User: The target is the DUF5615 domain-containing protein from Nitrospira.

Target sequence: MKFLLDVCCSSHSLRRLLVECGHDVRLVSETDPRASDETVLAMAHEEGRVVITEDKDFGELIAVQRRPHSGIIRFLELSVSEQVTAMQEVLSHYRSELELRAVMVVTRGRIRVRPRT

Starting binder: SKEEISRLIDRLEEVLREYKEGKISDEEALKEFEKVFEKVFEENPELKKRYEEFKEENEGNVEVIYDFLWFKLNDLL

The predicted pose of the binder on its target:
């Protein structure tokens, strides 16, 4: 799959996991580290990339402004090692939801998937 | 607390499930959502105002309003 890692989620460990699993990874930090959430979302959708982020403002863009997207994973208060572990679980057990471009909110011990309507 | 918010999200998801299964009406679903948010709205009158405006703009569409509320609760985690 294709991913875009927001600046807050561009750790070496998370990038390495995704690349070693055969995924195509882009980093916002290497393109435009000051990009707004709107710009990040547009960049990702243009290339069919799932956004990986810690930011909450994507809900406003998606639910209220109804902007197009190609999937979003939001990590909440997870360490880098916890993000890597959670991402392994997503890729192993939530692959079909990712392929449907779901929005996911990931906390310690819980993955919440936005229902598609 | 985060545990409290998590329980509110679980309840919100349960209400939508009951609605989609045909067990409750549109009005009953919206009423249950508003019960979930009772304390949150009391503590955030501006969010209550935004909710009422969004509900009116979307003609009380249960799934659209659920989506708004789901993101708002997850933002509080």
């Amino acid at each position: 799959m294709k991913f875009l890692l927001d600046v807050c989620c561009s750790s070496h460990s998370l990038r390495r996991l995704l690349v070693e699993c055969g995924h195509d990874v882009r980093l916002v930090s290497e393109t435009d580290p000051r990009a707004s959430d709107e710009t990040v979302l547009a960049m990702a959708h243009e290339e069919g990339r799932v956004v990986i982020t810690e930011d909450k403002d994507f809900g406003e863009l998606i639910a209220v402004q109804r902007r197009p997207h190609s999937g979003i994973i939001r990590f909440l208060e997870l360490s880098v090692s916890e993000q890597v572990t959670a991402m392994q679980e997503v890729l192993s057990h939530y692959r079909s939801e990712l392929e449907l471009r779901a929005v996911m909110v990931v906390t310690r011990g819980r993955i919440r998937v936005r229902p598609r309507t | 607390s985060k545990e409290e918010i998590s329980r509110l999200i679980d309840r919100l998801e349960e209400v939508l499930r009951e609605y989609k299964e045909g067990k409750i009406s549109d009005e009953e679903a919206l009423k249950e959502f508003e019960k979930v948010f009772e304390k949150v709205f009391e503590e955030n009158p501006e969010l209550k105002k935004r909710y009422e405006e969004f509900k009116e703009e979307n003609e009380g569409n249960v799934e659209v309003i659920y989506d708004f509320l789901w993101f708002k609760l997850n933002d509080l985690l």

Every structure and effect here is predicted, and none is measured.

In the first round, is the complex predicted to be more or less stable with D10H+N58T?

Advisor: Less stable. Asp10, in the binder's first helix, loses its salt bridges to target Arg110 and Arg112, and loop residue Asn58 loses its hydrogen bond to target Arg66. Neither replacement makes steady contact.

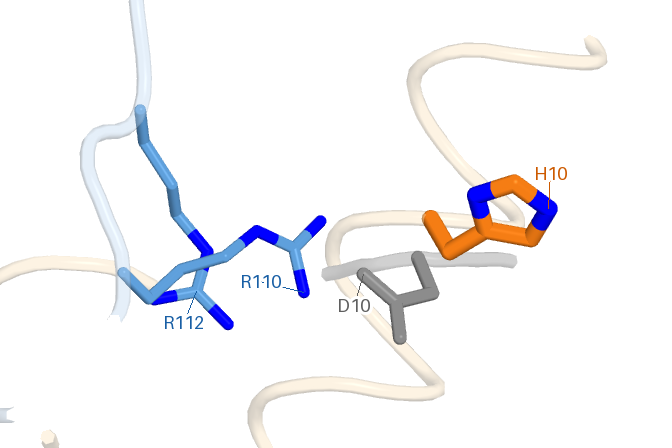
D10H beside target Arg110 and Arg112, with the old side chain gray, the new one orange and target residues blue. Throughout, dashed lines are the polar contacts of just the one model drawn; some don't hold up in repeat predictions, and the text doesn't count them.

User: Tighter or looser predicted binding after F54I+V64P?

Advisor: Neither, really. Binder Phe54, in helix 3, rests against target Val64, and isoleucine loses that contact. Binder position 64 only grazes target Arg66 either way. A new salt bridge from binder Glu63 to target Arg114 may compensate.

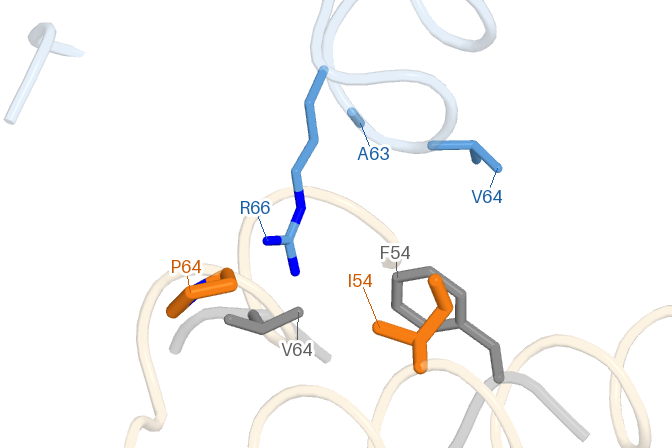
F54I+V64P near target Ala63, Val64 and Arg66.

User: Does K20N+K72M push the expected affinity up or down?

Advisor: Neither direction, it seems. Binder Lys20 hardly reaches the target, and Lys72's salt bridge to target Glu60 disappears, suggesting it is dispensable here.

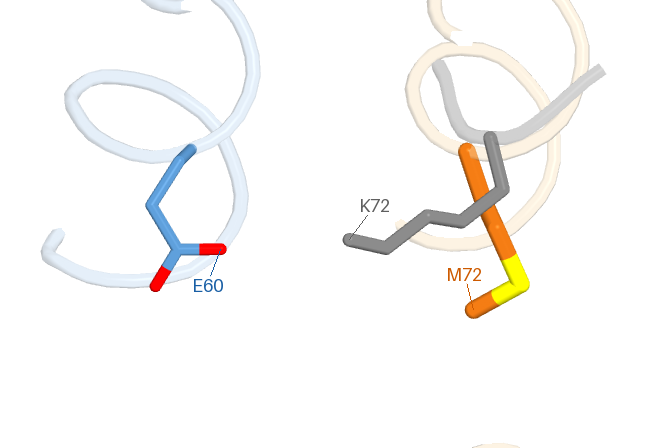
K72M near target Glu60.

User: Rate the modelled effect of E63M+W70Y on binding.

Advisor: Harmful, most likely. Trp70, in binder helix 4, lies across target Val105, Arg112, Val113 and Arg114, while the smaller tyrosine keeps only Arg114. Binder Met63 also makes less contact with target Thr117 than glutamate does.

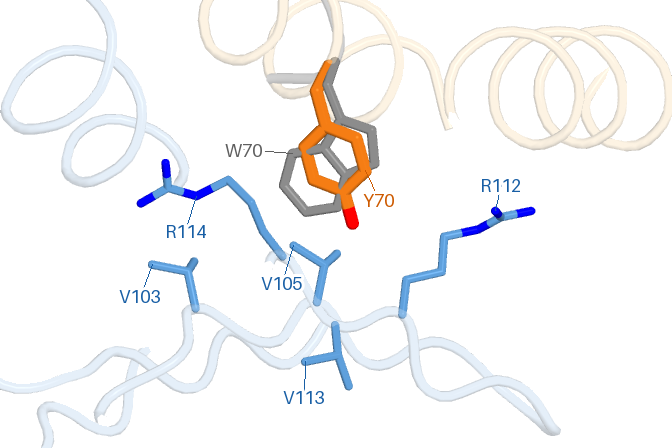
W70Y with target Val105, Arg112, Val113 and Arg114.

User: Is predicted binding stronger or weaker with D10R+F68M?

Advisor: Weaker. The binder cannot be placed reliably, so its contacts are unknown. Putting a positive charge beside target Arg110 and Arg112 plausibly hurts, as might replacing the Phe68 ring that meets target Val64.

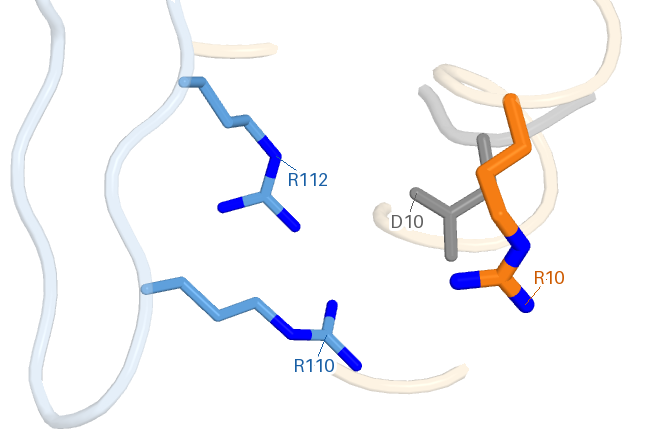
D10R beside target Arg110 and Arg112.

User: Would F54W+N74I make the modelled complex more or less stable?

Advisor: More stable, and this becomes the running best. Binder Trp54 keeps the contact with target Val64. Ile74 gives up asparagine's backbone hydrogen bond with target Arg74 but stays against target Val105. More nonpolar surface against these valines may help, though neither edit is isolated.

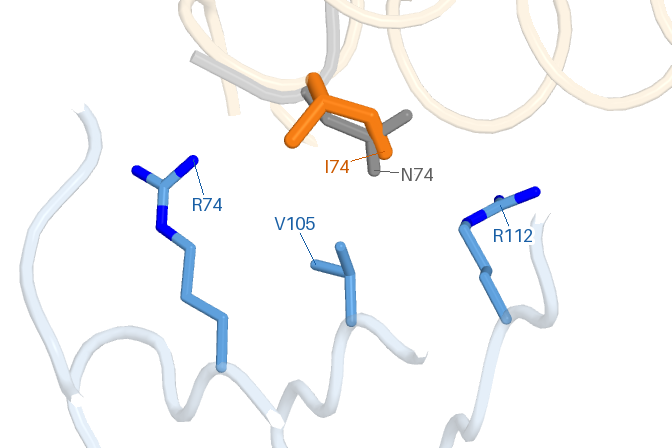
N74I with target Arg74, Val105 and Arg112.

User: Tighter or looser predicted binding after I9Q+E13Y?

Advisor: Much looser. Binder position 9 trades packing against target Arg112 for a hydrogen bond, and Tyr13 reaches target Pro115. Other contacts form, but Asp10's salt bridge to target Arg110 goes, perhaps because the first helix sits differently.

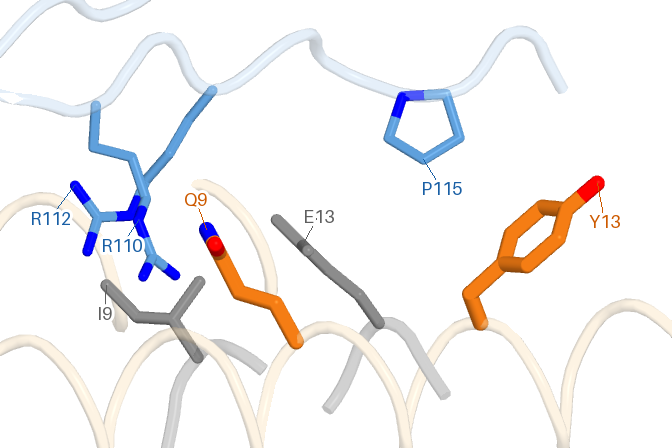
I9Q+E13Y with target Arg110, Arg112 and Pro115.

User: Does D67A+W70F move the computed affinity up or down?

Advisor: Down. Binder Ala67 lacks aspartate's salt bridge to target Arg114, and Phe70 holds target Val105 and Arg114 but loses Val113. Either loss could matter.

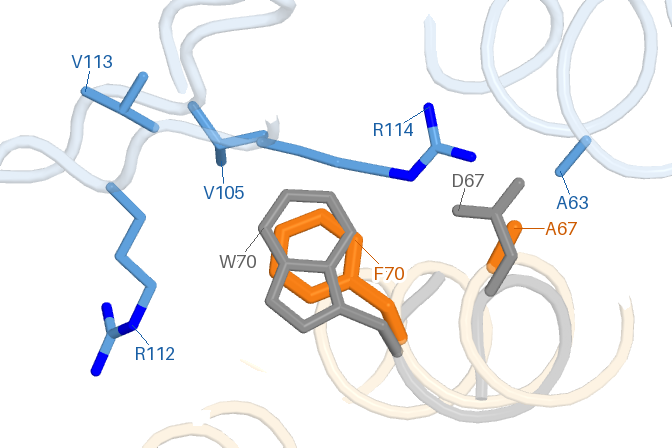
D67A+W70F with target Ala63, Val105, Val113 and Arg114.

User: How would you rate W70M+D75T for predicted binding?

Advisor: Very harmful, most likely, with no dependable binding pose. The edits remove Trp70's broad ring and Asp75, which leans on target Lys56 and pairs with target Arg74. Helix 4 may thus lose two footholds.

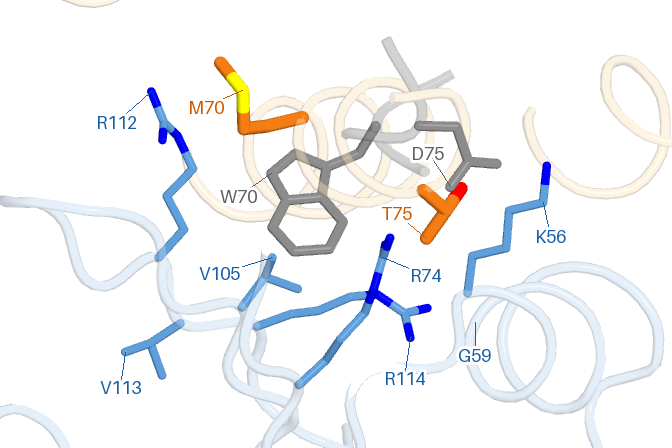
W70M+D75T with target Lys56, Arg74, Val105 and Arg114.

User: Stronger or weaker expected binding for S6W+N58D?

Advisor: Weaker. Binder Trp6 swaps serine's hydrogen bond to target Arg112 for packing against Arg110 and Arg112, and Asp58 forms a salt bridge with target Arg66. However, binder Ile9, Asp10 and Trp70 each lose a contact, so the bulky ring may crowd its neighbours.

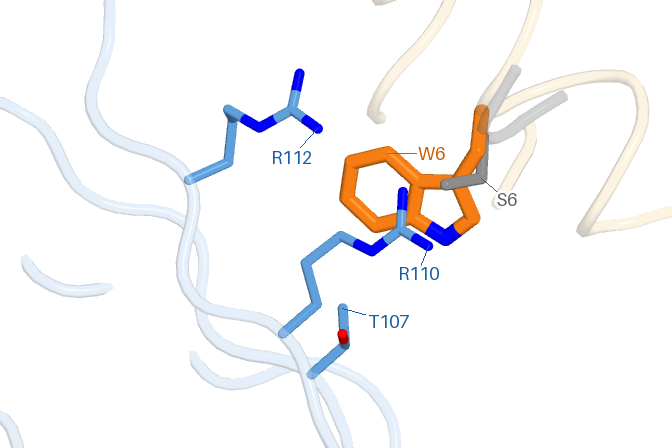
S6W with target Thr107, Arg110 and Arg112.

User: With L16P+W70E, is the predicted complex more or less stable?

Advisor: Far less stable, and no trustworthy pose emerges. Binder Leu16 normally touches target Pro115, and proline probably disrupts its helix. Glutamate at 70 also puts a charge where tryptophan covers target Val105 and Val113.

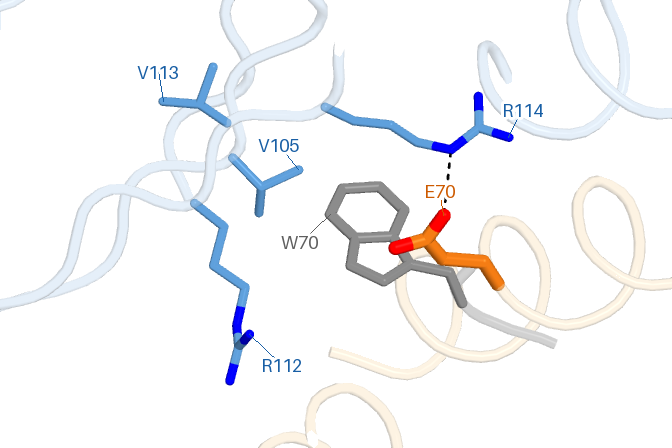
W70E with target Val105, Arg112, Val113 and Arg114.

User: Is modelled binding tighter or looser after D10G+E13Y?

Advisor: Looser. Binder Tyr13 again meets target Pro115, but that apparently cannot offset Gly10, which loses both arginine salt bridges and tends to destabilize helices.

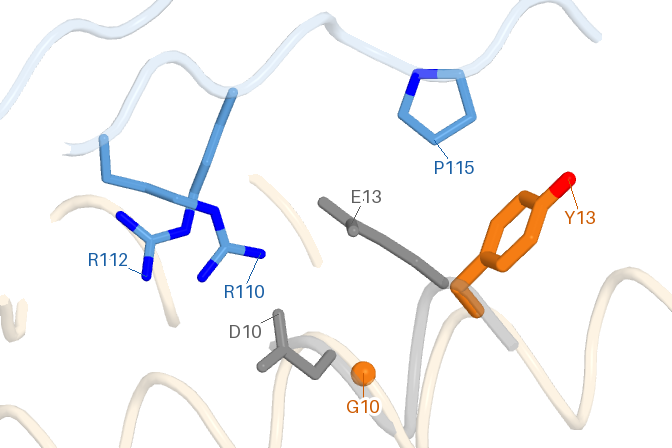
D10G+E13Y with target Arg110, Arg112 and Pro115.

User: Does S6N+D67A send the predicted affinity up or down?

Advisor: Up, and both edits join the running best. Binder Asn6 keeps the hydrogen bond to target Arg112, adds one involving backbone, and nestles against Arg110. Trp70 regains contact with Arg112. Ala67 again forfeits the Arg114 salt bridge, so that loss seems tolerable, which casts more suspicion on W70F earlier.

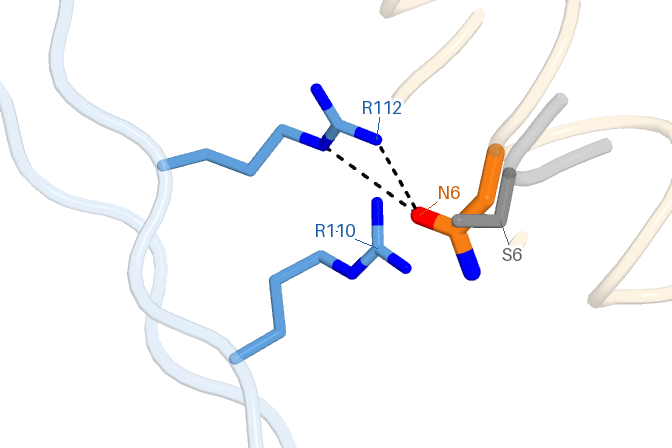
S6N with target Arg110 and Arg112.

User: Rate the expected effect of K20Y+A67Y on binding.

Advisor: Harmful, most likely. Binder Tyr20 finds no lasting partner. Tyr67 presses against target Ile62, Ala63 and Arg114, but binder Trp70 loses Arg112 and Phe71 loses Arg114, suggesting the new ring competes for space.

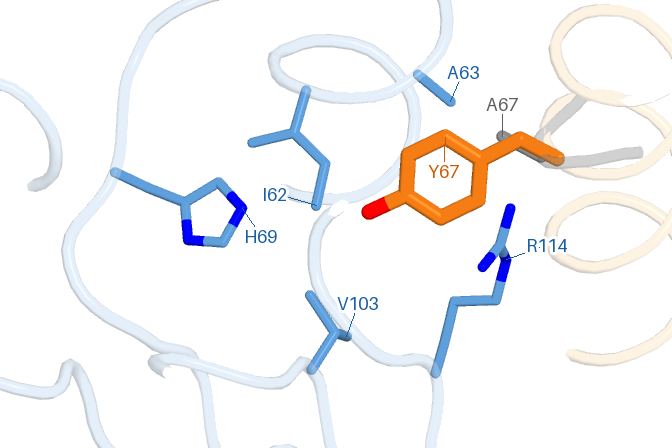
A67Y with target Ile62, Ala63, Val103 and Arg114.

User: Stronger or weaker predicted binding for D10Y+E63T?

Advisor: Much weaker. Binder Thr63 settles against target Thr117, but Tyr10 makes no steady contact. Both Asp10 salt bridges vanish, along with Asn6's backbone hydrogen bond and Glu13's salt bridge to target Arg112.

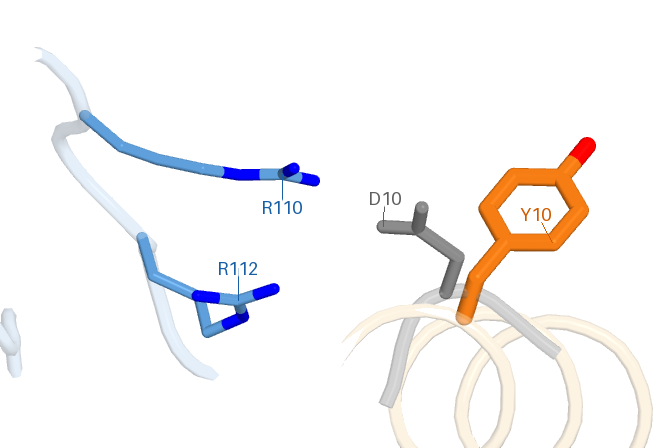
D10Y beside target Arg110 and Arg112.

User: Would D10S+K20Q leave the computed complex more or less stable?

Advisor: Less stable. Binder Gln20 loses only a glancing contact with target Thr117. Ser10 hydrogen-bonds to target Arg112, but a neutral hydroxyl is probably a poor substitute for a carboxylate holding two arginines.

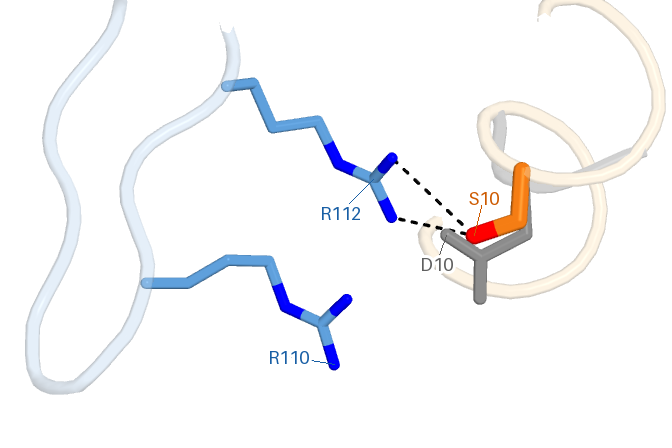
D10S beside target Arg110 and Arg112.

User: Tighter or looser predicted binding after R50E+F71V?

Advisor: Tighter, so this becomes the running best, although the contacts do not readily explain it. Binder Glu50 replaces a salt bridge to target Glu60 with a like charge nearby, and Asp75 also ends up near Glu60. Val71 keeps target Gly59 and Ala63 but loses Ile62, Val103 and Arg114. Meanwhile, binder Lys72 pairs with Glu60 and Trp54 hydrogen-bonds to the backbone of target Val64, so perhaps the binder seats better.

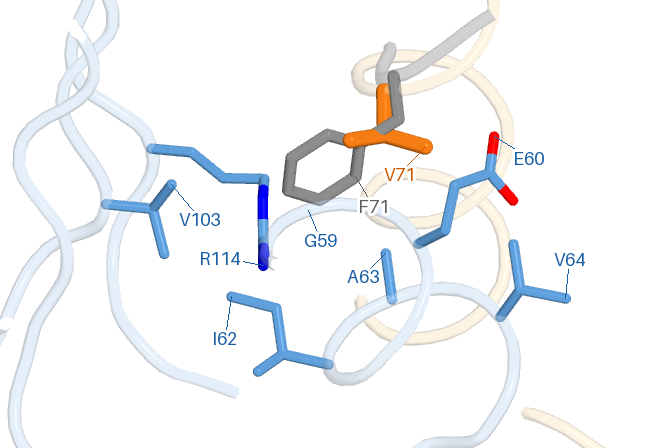
F71V with target Gly59, Ile62, Ala63, Val103 and Arg114.

User: Which design is best overall?

Advisor: That one, carrying S6N+R50E+F54W+D67A+F71V+N74I. Its interface is modelled confidently, and it is predicted to bind far better than the starting design.

Final sequence: SKEEINRLIDRLEEVLREYKEGKISDEEALKEFEKVFEKVFEENPELKKEYEEWKEENEGNVEVIYAFLWVKLIDLL

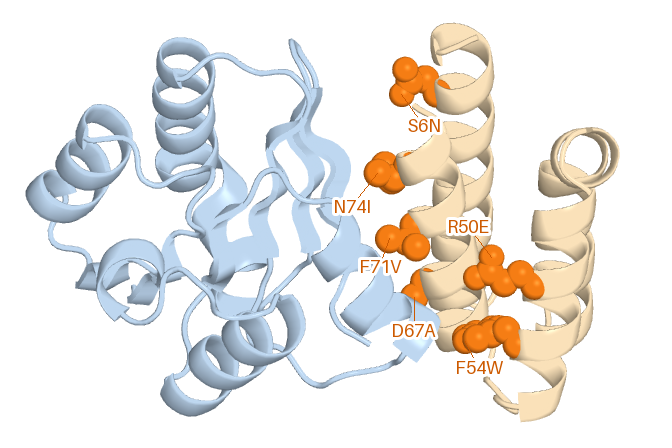
The final complex, with the target pale blue, the binder pale orange and side chains that differ from the start as orange spheres.

User: What does this target want from a binder?

Advisor: The predictions chiefly favor two binder residues: Asp10, whose negative charge holds target Arg110 and Arg112, and Trp70, whose broad ring covers target Val103, Val105, Arg112 and Arg114. Every variant replacing either fares worse, though each carries a second edit.

Around target Arg112, they favor a compact hydrogen-bonding side chain at binder position 6, nonpolar Ile9 and acidic Glu13. The best design also sets binder Trp54 and Phe68 against target Val64, Ile74 against target Val105, and Asp75 against target Arg74. Small side chains suffice at binder positions 67 and 71, and individual salt bridges to target Glu60 appear optional.

They argue against neutral or positive residues at binder position 10, anything smaller at 70, bulky rings at 6, 13 or 67, and probably proline within the first helix.